# Designing a minibinder against a tRNA(Ile)-lysidine/2-thiocytidine synthase domain protein

The target is a tRNA(Ile)-lysidine/2-thiocytidine synthase N-terminal domain-containing protein, possibly represented here by a single domain.

Target sequence: MEEKVFETKKEMVEYSIRSTYRKKIWSKFTKAIKDFDLIQDGDKIAVGVSGGKDSLLLSKLFQELKRDKSKNFEVAFISMNPGFGSMDLEQFKINLEELGIPCEIFDANVWEVAFESSPDSPCFLCAKMRRGVLYSKVEELGYNKLALGHHFDDLVETTLINMFYAGTTKTMIPKVKSTSGRLELIRPLIYIKENDIINFTKKNEIMAMACGCPIESGKVDSKRKEIKNLLSTLEKTNPQIKQSIFNSMKNINLDYVLGYVSEAKKGE

The site centres on a helix running through target F124, K128, M129, G132, Y135 and S136. Around it lie a helical stretch bearing V113 and S117, a strand and loop from V176 to S180, and the basic side chains K170, R187 and K219.

The binder has 76 residues and meets the site with three helices and adjoining loops. All mutations are in the binder. Every structure and binding outcome here comes from computation, not measurement.

Starting binder: DRRRRRDDAELFDRFLDTLEELDDEFEVMGYKDFKEFLKKEIKKFLDENDDDDDDDDRRRRRRLLADFFSKLYKVF

## 1. L19I and L72Y

Once L19I and L72Y are adopted, the binder is predicted to bind far more loosely, and the starting design is kept. Binder L19, in helix 1, lies against target F124, and L72, in helix 3, against target M129. Isoleucine branches nearer the backbone and tyrosine adds bulk and a hydroxyl, so either might spoil a close nonpolar fit. The variant has no reliable placement to show which.

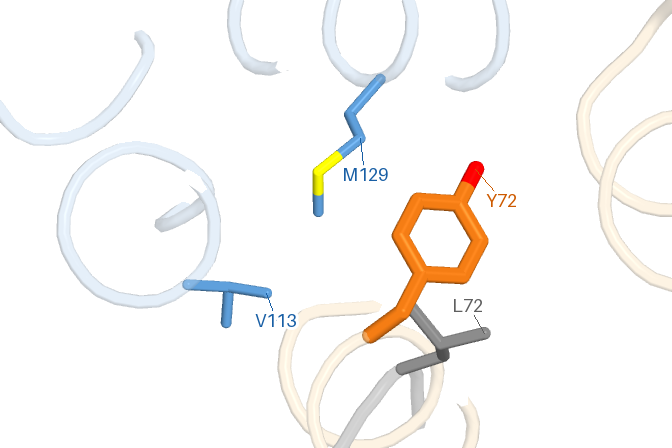
L72Y beside target V113 and M129, with the old side chain gray, the new one orange and target residues blue. The close-ups each come from a single predicted structure, whose polar contacts are dashed; a bond that most other predictions lack is treated as absent in the text.

## 2. F26K, V28F and F76L

With F26K, V28F and F76L introduced, predicted affinity falls sharply, and the starting design stays. Binder F26 rests on target K128, where a lysine would bring like charges together. Binder V28, in the loop after helix 1, touches target V176 and bonds backbone to backbone with T179, an arrangement a ring might crowd. The terminal F76 covers target V133, S136 and K137. These explanations are tentative, since the model cannot place the variant with confidence.

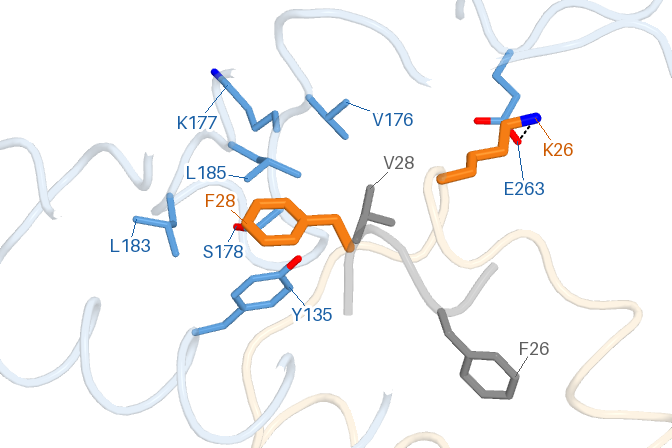
V28F and F26K, with target Y135, V176, K177 and S178 among the residues drawn.

## 3. L16Q, D33G and L72I

The computed verdict on L16Q, D33G and L72I is a large loss, so none is kept. Binder L16 only grazes target S118 and F124, but glutamine could weaken helix 1's nonpolar face. Glycine removes the side chain with which binder D33 hydrogen-bonds to target T179, and isoleucine reshapes the contact with target M129. No dependable complex emerges to separate these effects.

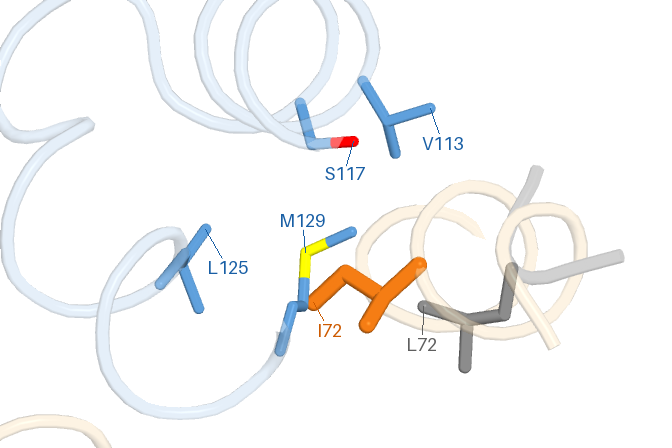
L72I with target V113, S117, L125 and M129.

## 4. D13E, E20M and G30N

D13E, E20M and G30N bring a predicted gain in complex formation, making this the best design so far. The longer binder E13 reaches a hydrogen bond with target S121. Binder M20 keeps the contact with target F124, and its nonpolar side chain probably suits that ring better than a carboxylate does. In the loop, where glycine made little contact, binder N30 lies along target Y135, S136 and E139 and hydrogen-bonds to E139. Any of these mutations may contribute.

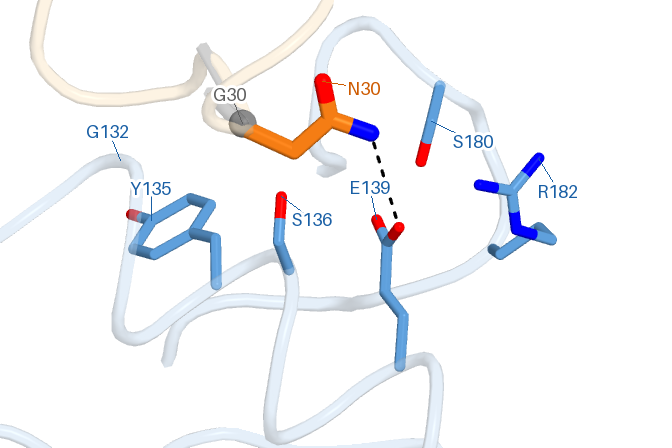
G30N with nearby target residues, including Y135, S136 and E139.

## 5. L16Y, L19W and N30R

The variant carrying L16Y, L19W and N30R is predicted to bind much more weakly than the best design so far and is dropped. Two large rings enter helix 1, where binder L19 already meets target F124, so crowding is plausible. Arginine could in principle pair with target E139, but it replaces the short amide that already bonds there. The placement is too uncertain to reveal new contacts.

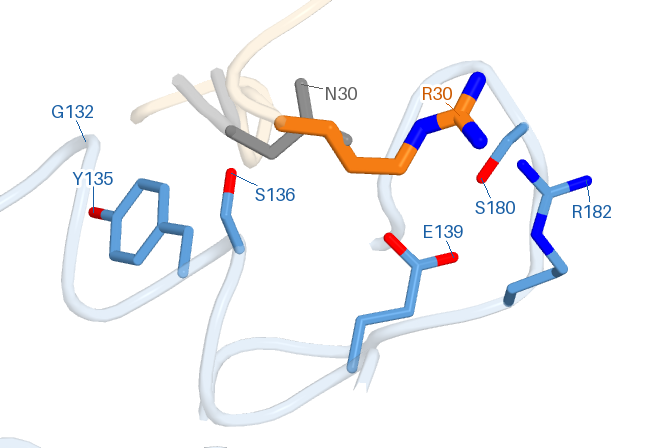
N30R with target Y135, S136, E139 and R182 among the surrounding residues.

## 6. F26M, Y31F and K74R

With F26M, Y31F and K74R in place, predicted affinity rises, and all three are carried forward. Binder M26 retains the contacts with target F124 and K128. In helix 2, binder F31 keeps tyrosine's fit against target M129, G132 and V133 and its backbone bonds to G132 and S136, so the hydroxyl appears dispensable.

The clearest change is in helix 3. Binder K74 hardly reached target N109, whereas R74 makes a backbone hydrogen bond with it, lies against V113 and forms salt bridges with E112 and E116. Arginine's broad guanidinium suits this acidic patch, although no variant isolates its effect.

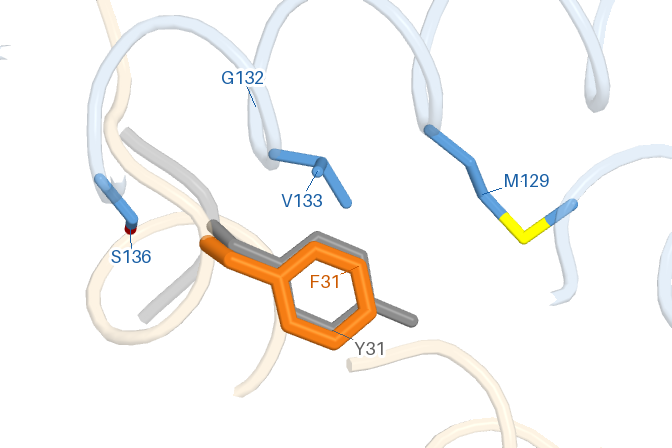
Y31F with target M129, G132, V133 and S136.

## 7. M20F and M29F

For M20F and M29F, the prediction is a large loss, and both are discarded. Binder M20 contacts target F124, and binder M29 contacts target T179 from the loop. Phenylalanine preserves their nonpolar character, but a rigid ring may not fit where a flexible methionine does. Without a trustworthy model of the complex, this remains an inference.

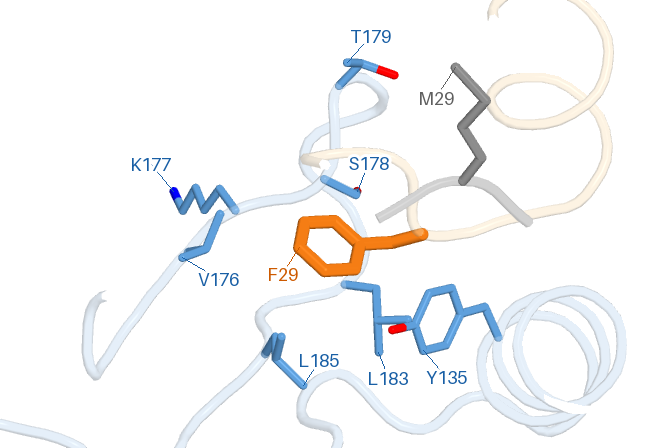
M29F with target Y135, the V176 to T179 stretch, L183 and L185.

## 8. L19Y and K71R

L19Y and K71R leave the modelled complex much weaker and are not kept. Binder R71 gains a hydrogen bond to target S117, but Y19 only skims the target F124 ring that leucine sat against. Binder F12 loses target S117 and S118, and binder E13 loses target S121. Helix 1 appears to shift, and its new salt bridges to target R131 and K223 do not make up the difference.

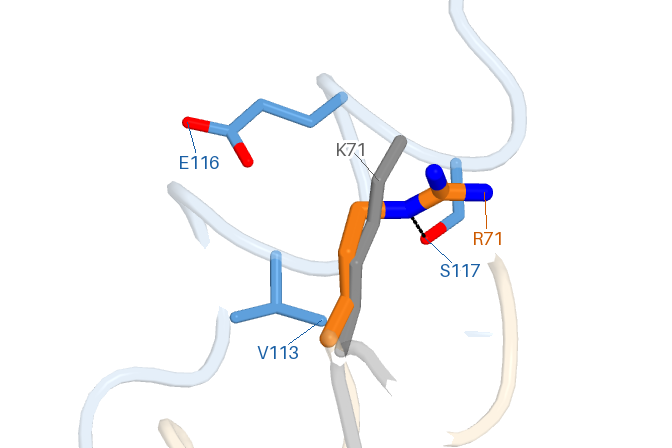
K71R with target V113, E116 and S117.

## 9. E25D, F31I and F68A

Once E25D, F31I and F68A are made, predicted binding is far looser, so the best design so far stands. Binder E25 has only marginal contact with target T179. The other mutations remove rings: binder F31 covers target M129, G132 and V133, and binder F68 covers target S117 and L125. Lost nonpolar coverage is a likely cause, though the model finds no convincing placement.

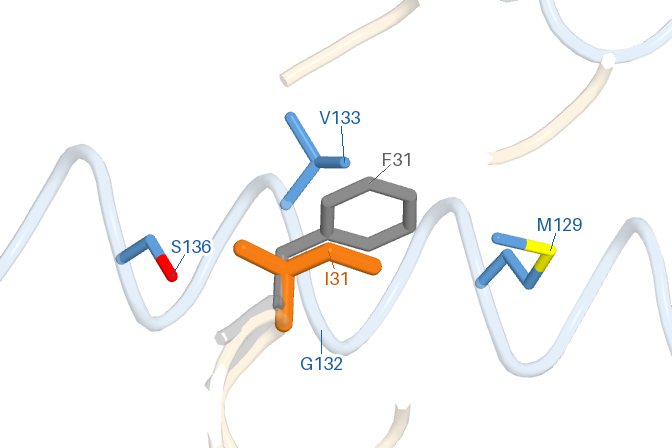
F31I with target M129, G132, V133 and S136.

## 10. F34S and R74M

With F34S and R74M, expected affinity drops steeply, and neither is retained. Serine is too small to reproduce binder F34's contact with target K128 and M129. Methionine has no charge to sustain binder R74's salt bridges to target E112 and E116. Either loss could matter, and the variant's position on the target is unresolved.

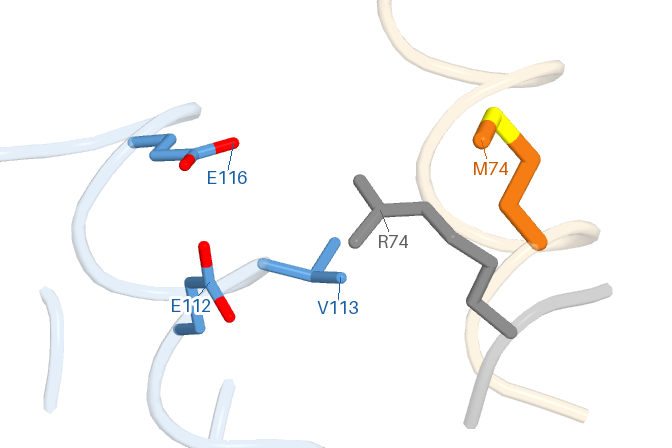
R74M with target E112, V113 and E116.

## 11. M20I and F68T

The computed result for M20I and F68T is a large loss, and the variant is set aside. Both put side chains that branch near the backbone into helices, which generally disfavor them. Isoleucine also has less reach toward target F124, and threonine offers little of binder F68's surface to target S117 and L125. No reliable complex is available to check either idea.

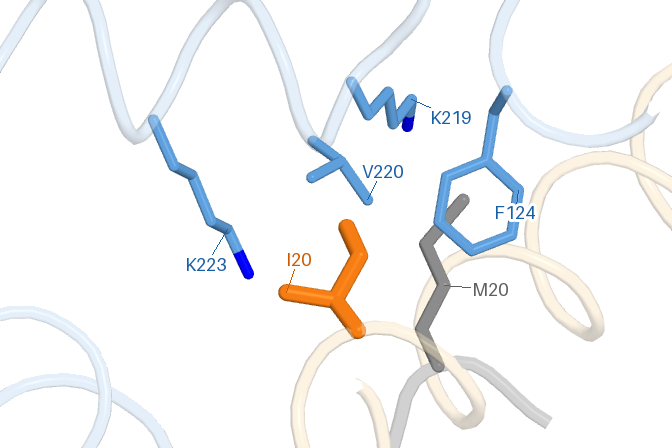
M20I with target F124, K219, V220 and K223.

## 12. D24S and V28G

D24S and V28G improve predicted complex formation, and both are carried forward. Binder S24 replaces a salt bridge to target K170 with a hydrogen bond. Binder G28 gives up valine's contacts with target Y135, V176 and S178, but keeps the backbone pairing with T179 and adds further hydrogen bonding to it. Binder D33 loses its bond to the backbone of target S180. Glycine may let the loop settle more comfortably against the target, though serine could also account for the gain.

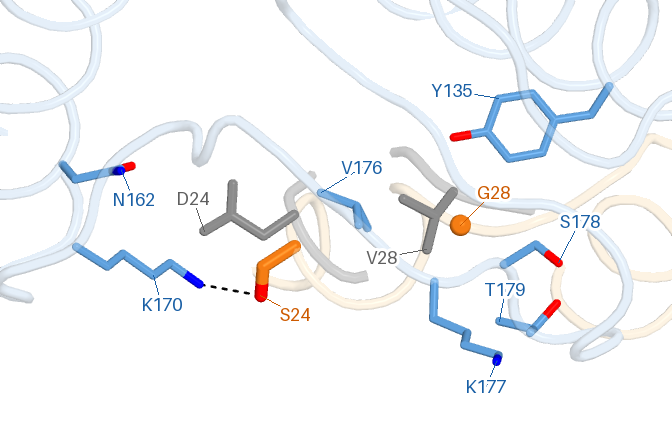
V28G and D24S, with target Y135, K170, V176 and T179 among the residues drawn.

## 13. L16V, M20A and F31Q

With L16V, M20A and F31Q adopted, the binder is predicted to hold the target far more loosely, and the mutations are dropped. Binder V16 gains contact with target F124 and L125, while A20 still touches F124 but loses V220. Binder Q31 preserves the backbone bonds to target G132 and S136 without the ring's fit against M129, G132 and V133. Binder R74 also loses target N109, E112 and E116. The backbone bonds at position 31 seem insufficient to offset such losses.

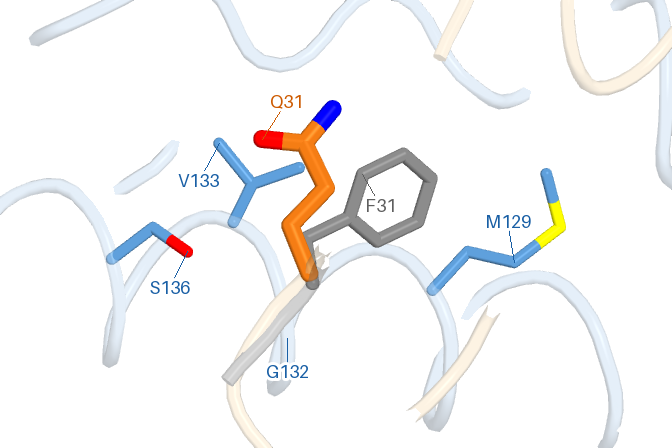
F31Q with target M129, G132, V133 and S136.

## 14. D23E, M29I and D33E

After D23E, M29I and D33E, predicted affinity falls sharply, and the variant is not kept. The substitutions look conservative, yet the binder sits differently. Binder E23 loses the salt bridge to target K128 and only brushes K170. Binder I29 leaves target T179 for faint contact with N162 and A166, and binder E33 has no stable partner in place of T179. Side-chain length and shape may matter here, but the rearrangement obscures which mutation is responsible.

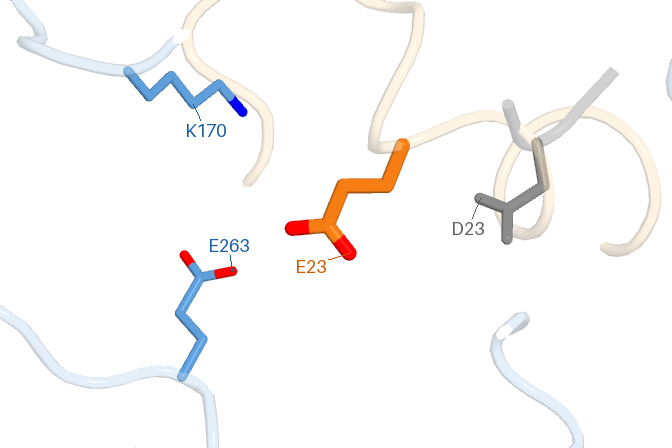
D23E with target K170 and E263, with the old binder superimposed on the new pose.

## The best design overall

Variant 12 is the best, with a confidently modelled interface and far better predicted binding than the start. It carries D13E, E20M, D24S, F26M, V28G, G30N, Y31F and K74R.

Final binder: DRRRRRDDAELFERFLDTLMELDSEMEGMNFKDFKEFLKKEIKKFLDENDDDDDDDDRRRRRRLLADFFSKLYRVF

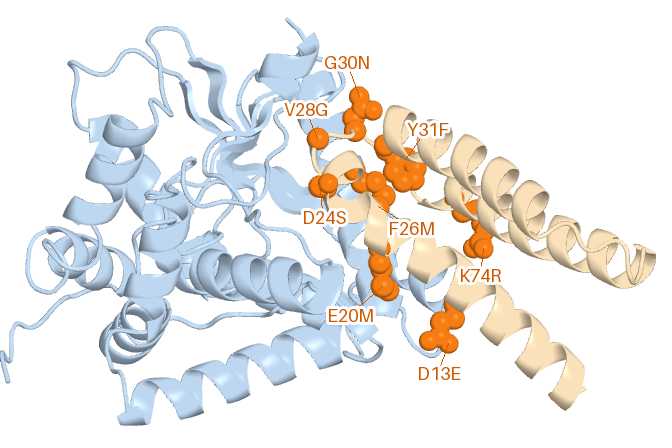
The whole final complex, with the target pale blue, the binder pale orange and side chains that differ from the start as orange spheres.

## What this target wants from a binder

The predictions favor a nonpolar centre. Binder L19, M20 and M26 gather around target F124, while phenylalanines at binder positions 12, 31, 34, 68 and 76 cover the surface around target S117, L125, M129 and V133.

In the loop after helix 1, they favor glycine at 28, bonding to target T179, methionine at 29, and asparagine at 30 facing target E139. Around the edge, they favor complementary polar groups: binder R74 with target E112 and E116, D23 with target K128, E27 with target R187, E13 and D17 with target K219, S24 with target K170, and D33 with target T179.

The predictions argue against new rings at binder positions 19, 20, 28 and 29, replacing the rings at 31, 34 and 68, exchanging L72, removing the charge at 74, and lengthening the aspartates at 23 and 33. Every variant combines mutations, so these preferences describe combinations and do not establish the effect of any single residue.